The target was a DUF1905 domain-containing protein from an Actinomycetes bacterium.

Target sequence: MDFSFSGEIWIFAGGGSWYFITLPHDLADEIQARSAGQTRGFGSIRVQAQIGTTTWSTSLFRDKKSASYILPLKKEVRLSQKLKAGQSVKVKFSLTEL

Starting minibinder sequence: SFFPAGGSEESFERAVKEFKSPEDVVKVIRRLNLKQTEKFVRVLKKNLGEGELAQAQLALVKNGISKSALKIYVRIVQQ

Predicted structure:
């Protein structure tokens, strides 16, 4: 059940920096359908994510402005893979709660 | 509601388990002093996933939480 996409890294700078990647709309629609009624906490979807050789646990959460899901990139992952804002990267993930 | 009384770590943990949206984080922080905010944010970091912590930060910014409280949040959550 692995999913894959490429996306551009962007920064939310409101009061501190979060780095995100936005899912393509078709994939976001598929994820929303597969996770219907089974979200946790604030409606987020738990995933195991991978960039290059680095795998980590995180969550997708809905972003109404883009009508998609966004995936946060924690500092440890960014340092290990030398990720920068504006860079396009390939992301793999699997849903971990259902 | 399940608003934490007393400001203990245990009361904060019980409150966090009942949260249904990032706006619940905003509601609690608005009523805390800065010392209590620091304790509460450490509880959030311990009990919420990375995505939920990001959602809460977006809500704090959207709802105009004080710069001091937001600095505490960012410092603890993003290290």
């Amino acid at each position: 059940m692995d999913f894959s996409f490429s996306g551009e890294i962007w920064i939310f700078a409101g009061g501190g920096s979060w780095y995100f990647i936005t899912l393509p709309h078709d994939l976001a629609d598929e994820i929303q359908a597969r996770s219907a009624g089974q979200t946790r906490g604030f409606g987020s979807i738990r995933v195991q994510a991978q960039i290059g050789t680095t795998t980590w646990s995180t969550s997708l959460f809905r972003d109404k402005k883009s009508a998609s899901y966004i995936l946060p990139l924690k500092k440890e992952v960014r340092l290990s893979q030398k990720l920068k804002a504006g860079q396009s990267v390939k992301v793999k993930f699997s849903l971990t709660e259902l | 509601s399940f608003f934490p009384a007393g400001g203990s770590e245990e009361s904060f943990e019980r409150a966090v388990k009942e949260f249904k949206s990032p706006e619940d984080v905003v509601k609690v922080i608005r009523r805390l002093n800065l010392k209590q905010t620091e304790k509460f944010v450490r509880v959030l970091k311990k009990n919420l996933g990375e995505g939920e912590l990001a959602q809460a930060q977006l809500a704090l910014v959207k709802n105009g939480i004080s710069k001091s409280a937001l600095k505490i949040y960012v410092r603890i959550v993003q290290q």

All structures and effects on binding described here were computed, and none has been tested by experiment.

## Variant 1

I would call Q57F/L58M a predicted winner over the starting design, and it became the template. Binder Gln57 had hydrogen-bonded to target Trp18 and the Gly14 backbone, whereas Phe57 lay against both and against Phe12. Binder Met58 kept leucine's contact with target Phe12 and also reached Phe20 and Ile70. Fuller coverage of this hydrophobic patch probably outweighed the lost bonds.

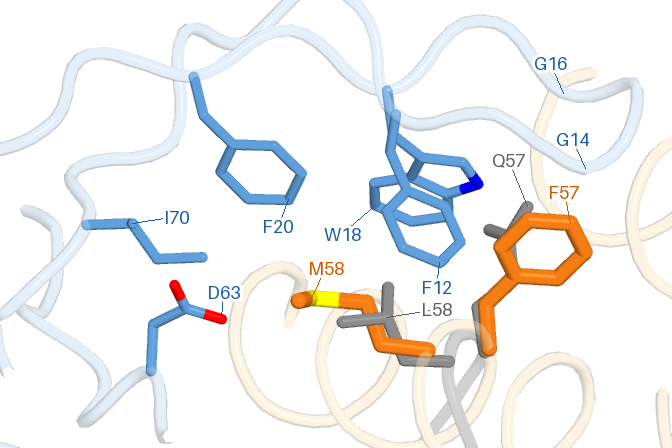
Q57F/L58M near target Phe12, Trp18, Phe20 and Ile70, with old side chains gray, new ones orange and target residues blue. Only one of the repeated predictions is pictured each time, with dashes for its possible hydrogen bonds; the text follows the consensus of the predictions, so the two can differ.

## Variant 2

For P22L/E52D/A54R/Q55Y, predicted affinity declined sharply, and no reliable complex emerged. Binder Ala54 had sat against target Trp18 and Phe20, while the other edited residues had touched target Phe42. A long, charged arginine may have fitted poorly among the rings, although its effect was not isolated.

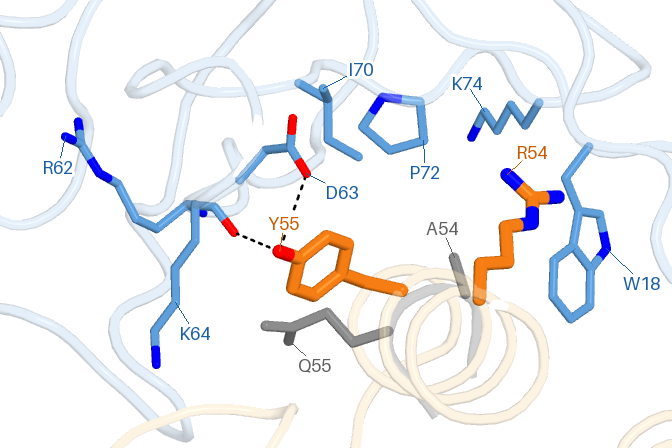
Q55Y and A54R near target Trp18, Ile70 and Pro72.

## Variant 3

The E50D/E52T/Q55H/M58S form was predicted to grip less tightly than the template, and it bound in a different orientation. Binder Asp50 left target Lys74 for a site near the like-charged Asp63. Binder Thr52 and His55 abandoned target Phe42, and Ser58 touched only target Phe61. Charge repulsion and the loss of methionine's hydrophobic reach may both have contributed.

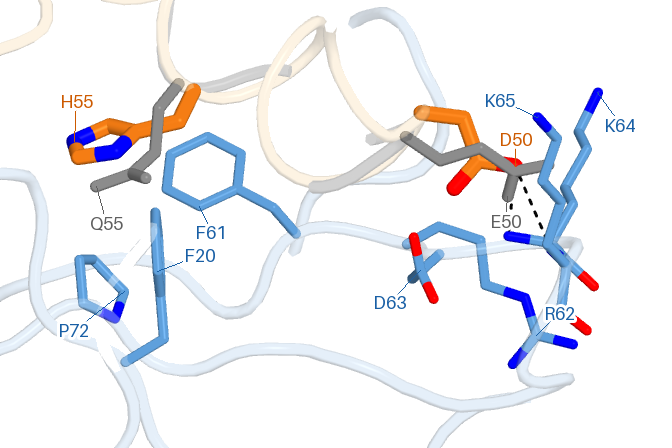
E50D and Q55H near target Phe61, Asp63 and Lys64, with the old binder laid onto the new pose.

## Variant 4

F57E/Q78L gave a predicted loss of affinity. Binder Glu57 hydrogen-bonded to target Gly15, Gly16 and Trp18 but gave up Phe12. Binder Gln78 had bonded to the target's Ser17 backbone and touched Trp18, whereas leucine, whose side chain cannot hydrogen-bond, made no lasting contact. The new polar contacts apparently did not compensate.

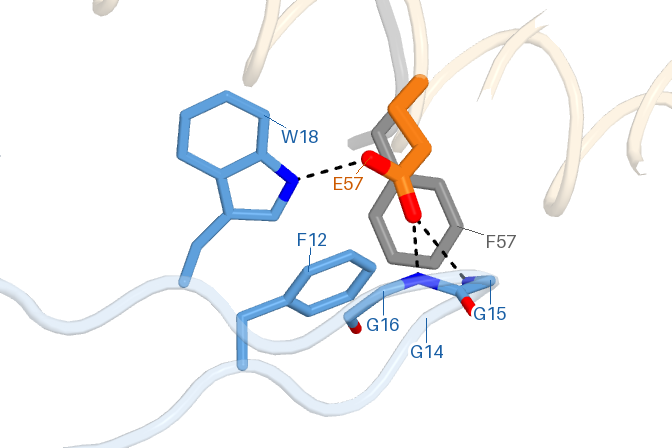
F57E near target Phe12, Gly15, Gly16 and Trp18.

## Variant 5

P22I/A54L was modelled as a far looser binder than the template and could not be placed with confidence. Binder Pro22 had met target Phe42, and Ala54 had met target Trp18 and Phe20. Both replacements were hydrophobic, so size or shape seemed a likelier problem than polarity.

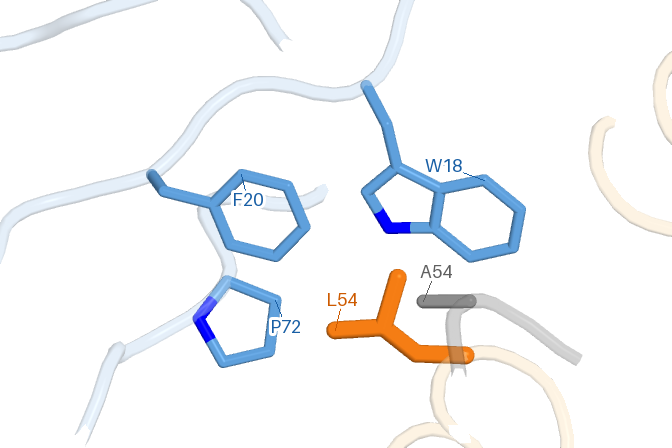
A54L near target Trp18, Phe20 and Pro72.

## Variant 6

I would count L53M/Q78E a loser for predicted binding. Binder Met53, like leucine, only grazed target Trp18. Binder Glu78 still bonded to target Ser17, but lost glutamine's backbone bond and its contact with Trp18. Unlike an amide, a carboxylate cannot donate a hydrogen bond, which may have mattered here.

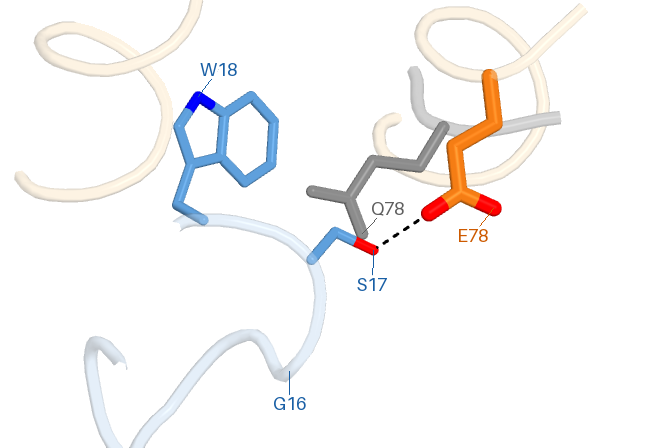
Q78E near target Gly16, Ser17 and Trp18.

## Variant 7

For K20R/E52N, predicted affinity improved, and both edits entered the template. The edited residues kept their contacts, binder Arg20 brushing target Gly41 and Phe42, and binder Asn52 resting on Phe42. Elsewhere, binder Glu50 bonded to target Thr58, and binder Ala54 reached target Phe61 and Pro72. A neutral amide may have suited the Phe42 ring better than a charge did.

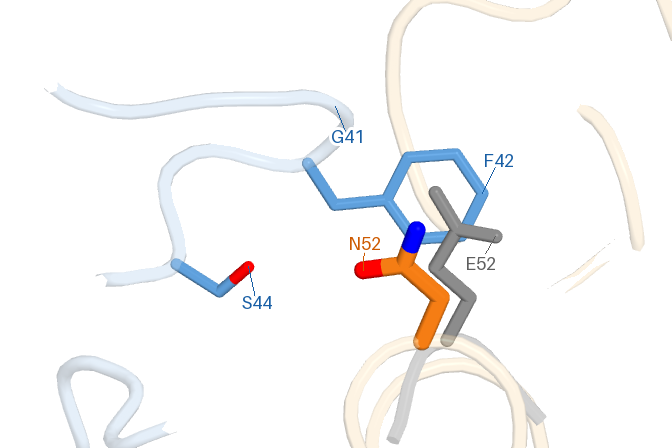
E52N near target Gly41, Phe42 and Ser44.

## Variant 8

The P22F/A54Y form was predicted to hold the target far less tightly, with no dependable binding mode. Binder Ala54 had been surrounded by target Trp18, Phe20, Phe61 and Pro72, probably leaving little room for tyrosine. However, the binder's Pro22 contact with target Phe42 had again been altered alongside it.

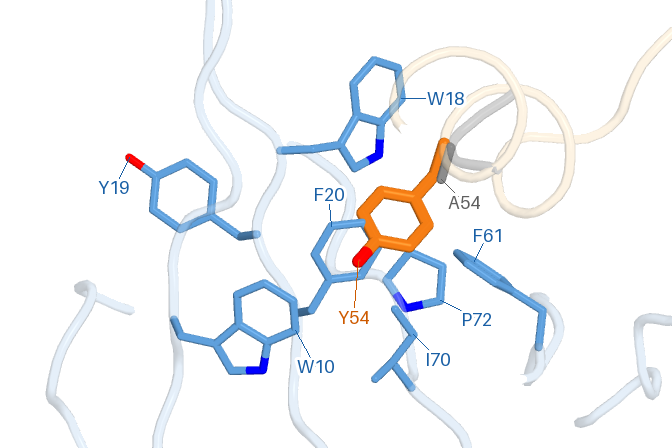
A54Y near target Trp18, Phe20, Phe61 and Pro72, with the variant laid onto the earlier design's pose.

## Variant 9

L48I/K71E brought a large predicted loss, and the binder's position became uncertain. Binder Leu48 had touched target Phe42, and binder Lys71 had touched target Gly15. Altered branching or the charge reversal might have been responsible, but these contacts did not explain so large an effect.

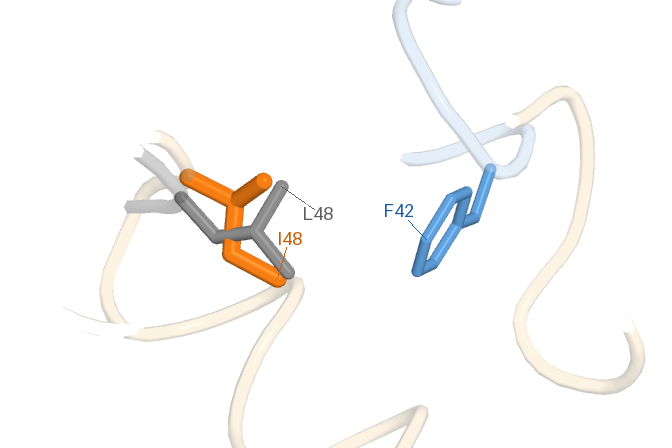
L48I near target Phe42, with the variant laid onto the earlier design's pose.

## Variant 10

P22T/L53F was computed to bind far more loosely than the template, again without a trustworthy complex. Threonine put a polar group where binder Pro22 had met target Phe42, and phenylalanine added bulk where binder Leu53 had skimmed target Trp18. A complex could therefore be lost even with the binder's Ala54 intact.

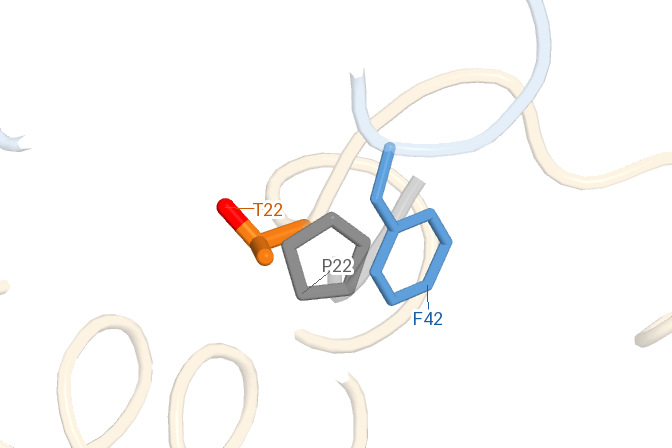
P22T beside target Phe42.

## Variant 11

I would call F19M/Q55I a predicted winner, and it became the template. Binder Met19 touched target Phe42 more lightly than phenylalanine had. Binder Ile55 surrendered glutamine's contact and backbone bond with target Phe42, but stayed against Phe61 and reached Ile70. This hydrophobic contact may have helped, as may a new one between binder Val74 and target Trp18.

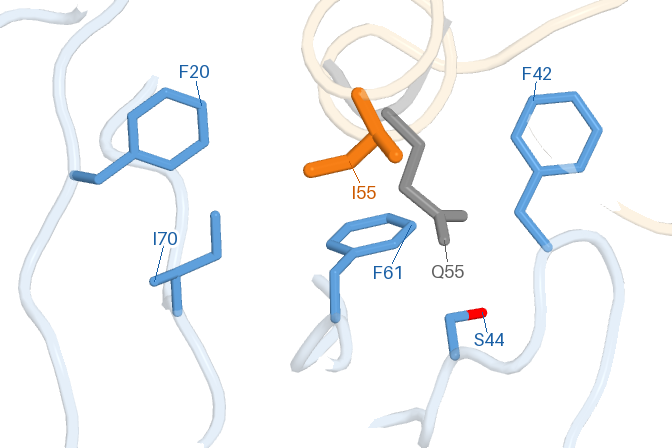
Q55I near target Phe42, Phe61 and Ile70.

## Variant 12

For E50Y/G51A/I55Q/V74N, predicted affinity improved greatly, and this set was carried forward. Binder Tyr50 kept glutamate's contact with target Lys74 and added Trp18 and Pro72. Binder Ala51 settled against target Ser59, Phe61 and Pro72, where glycine had made little contact.

The restored binder Gln55 regained its bond to the target's Phe42 backbone. Binder Asn74 bonded to target Trp18, which valine had only touched, and the unedited binder Asn52 bonded to target Ser44. The gain plausibly combined closer packing with well-placed amides, though no edit could be credited alone.

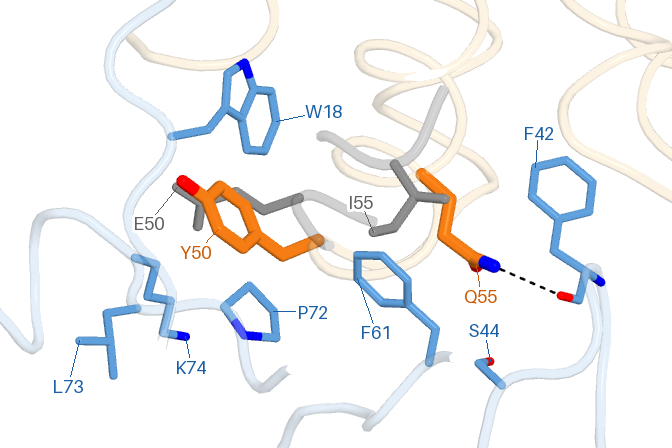
I55Q and E50Y near target Trp18, Phe42, Phe61, Pro72 and Lys74.

## Variant 13

The P22L/Q78R form was expected to grip less tightly than the template. Binder Leu22 still met target Phe42, so proline was not essential for forming a complex. Binder Arg78 retained neither glutamine's bonds to the target's Gly16 and Ser17 backbone nor its Trp18 contact, which seemed the likelier cause.

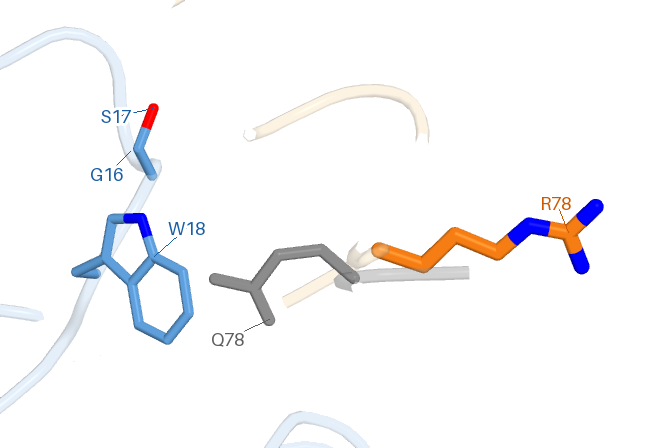
Q78R near target Gly16, Ser17 and Trp18.

## Variant 14

S21K/K39L/F57Q/N74V produced a large predicted loss. Binder positions 21 and 39 had little or no target contact before or after. Binder Gln57 recovered its original hydrogen bonds but left target Phe12, Gly15 and Gly16, while binder Val74 could not bond to target Trp18. These two reversions probably loosened the hold on the target's glycine-rich loop.

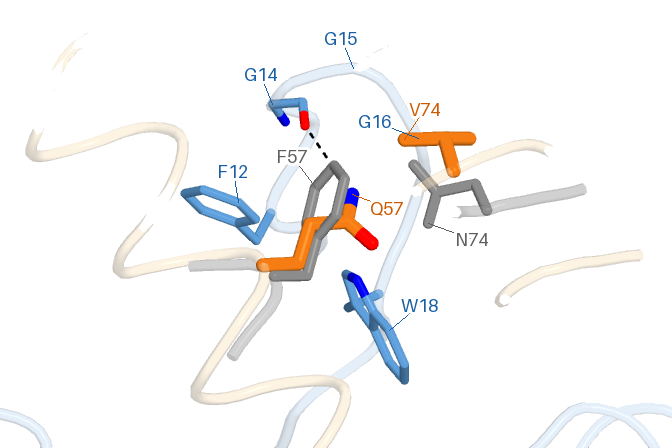
F57Q/N74V near target Phe12, Gly14, Gly15, Gly16 and Trp18.

## Variant 15

M19F/Y50E/A51S/N52D was modelled as far looser than the template. Binder Phe19 kept the contact with target Phe42. Binder Glu50, Ser51 and Asp52 formed new bonds, to target Thr58 and Lys74, Ser59, and Phe42 respectively, yet lost their predecessors' contacts with Trp18, Pro72 and Ser44. Binder Gln55 also lost its backbone bond. Added polarity appeared to be a poor exchange.

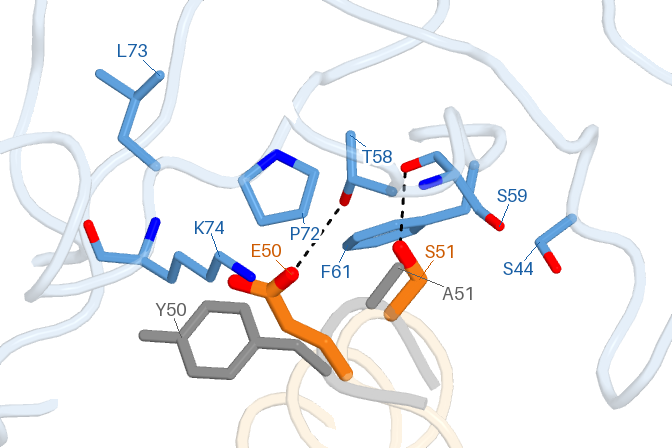
Y50E/A51S near target Thr58, Ser59, Pro72 and Lys74.

## Variant 16

I would count P22E/N52W/Q55M/Q78I a heavy loser for predicted binding. Binder Trp52, Met55 and Ile78 all touched the target but lacked the amides' bonds to its Ser44, Phe42, Gly16 and Ser17. Binder Glu22 scarcely reached target Phe42, and binder Met19, Val25 and Leu48 lost that ring altogether. Both kinds of loss probably mattered.

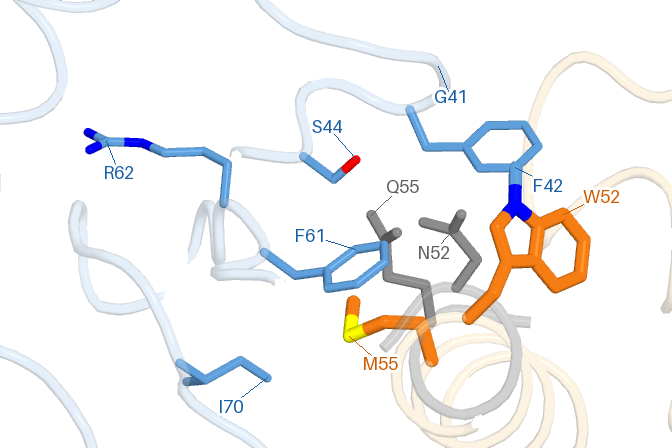
Q55M and N52W near target Phe42, Ser44, Phe61 and Ile70.

## Variant 17

For L53N/A56L/V61F/N74Y, predicted affinity fell steeply. Binder Asn53 remained marginal, Leu56 pressed closer to target Phe42, and the binder's new Phe61 reached only valine's partners, target Phe12 and Gly14. Binder Tyr74 traded the bond to target Trp18 for one to the Ser17 backbone. The added bulk may have displaced neighbours, since binder Phe57 and Gln78 lost their links to target Gly16.

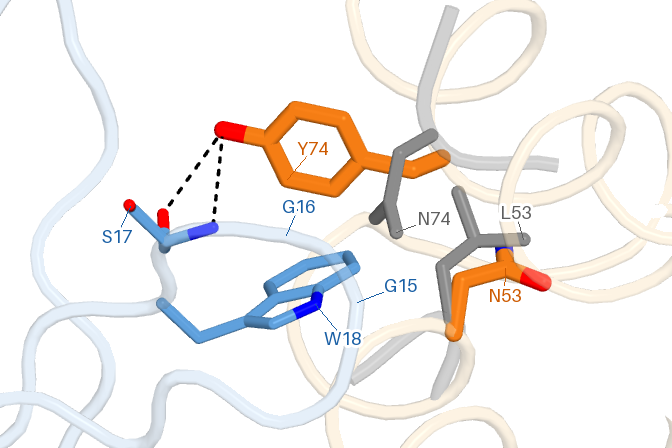
N74Y and L53N near target Gly16, Ser17 and Trp18.

## Variant 18

The S21K/Y50E/N52D/F57Q form was predicted to grip far less tightly. Binder Lys21 stayed peripheral, Glu50 left target Pro72 and Lys74, and Asp52 swapped the bond to target Ser44 for one to the Phe42 backbone. Binder Gln57 again traded broad packing for hydrogen bonds. The binder's unedited Gln55 and Asn74 lost their bonds too, suggesting that these depended on neighbouring residues.

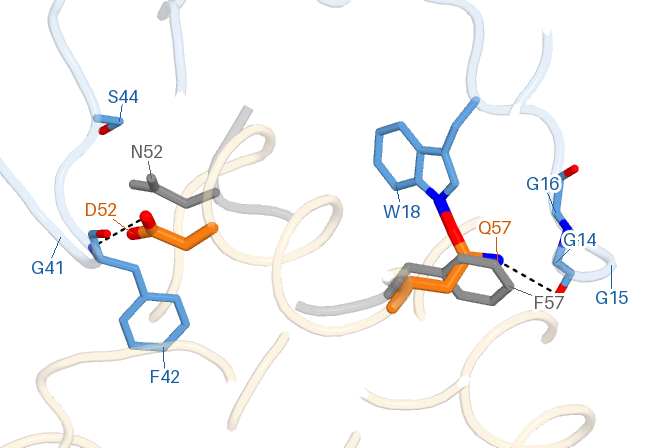
F57Q and N52D near target Gly14, Trp18, Phe42 and Ser44.

## What the predictions favor

Variant 12 was the best design overall, with a confidently modelled interface and far stronger predicted binding than the start. It carried F19M/K20R/E50Y/G51A/E52N/Q57F/L58M/V74N.

Final sequence: SFFPAGGSEESFERAVKEMRSPEDVVKVIRRLNLKQTEKFVRVLKKNLGYANLAQAFMALVKNGISKSALKIYNRIVQQ

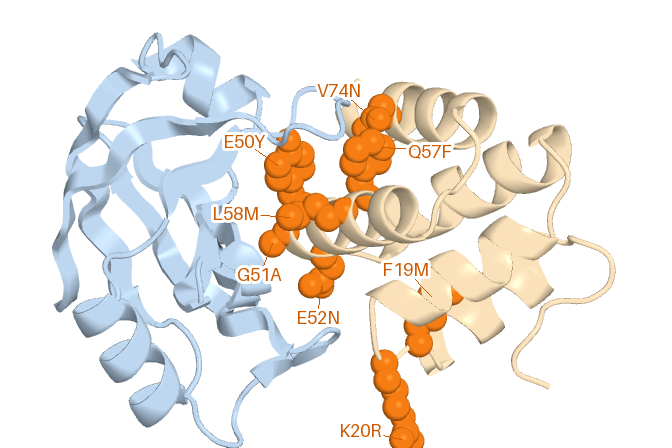
The whole final complex, with the target pale blue, the binder pale orange and side chains that differ from the start as orange spheres.

The predictions favored hydrophobic coverage of the target's Phe12, Trp18, Phe20, Phe61 and Pro72. The binder supplied this through aromatic rings at 50 and 57, a flexible methionine at 58, small alanines at 51 and 54, and valines at 61 and 77. Its nonpolar Met19, Pro22, Val25 and Leu48 gathered around target Phe42.

Around this core, neutral amides were favored: binder Asn52 bonded to target Ser44, Gln55 to the Phe42 backbone, Asn74 to Trp18, and Gln78 to the Gly16 and Ser17 backbone. Isoleucine also served at binder position 55.

Because edits always came in groups, these preferences remained inferences. On the binder, the predictions argued against bulk at 54, acids at 52, replacing Pro22 or Gln78, and trading the rings at 50 and 57 for polar side chains, even ones that made new hydrogen bonds.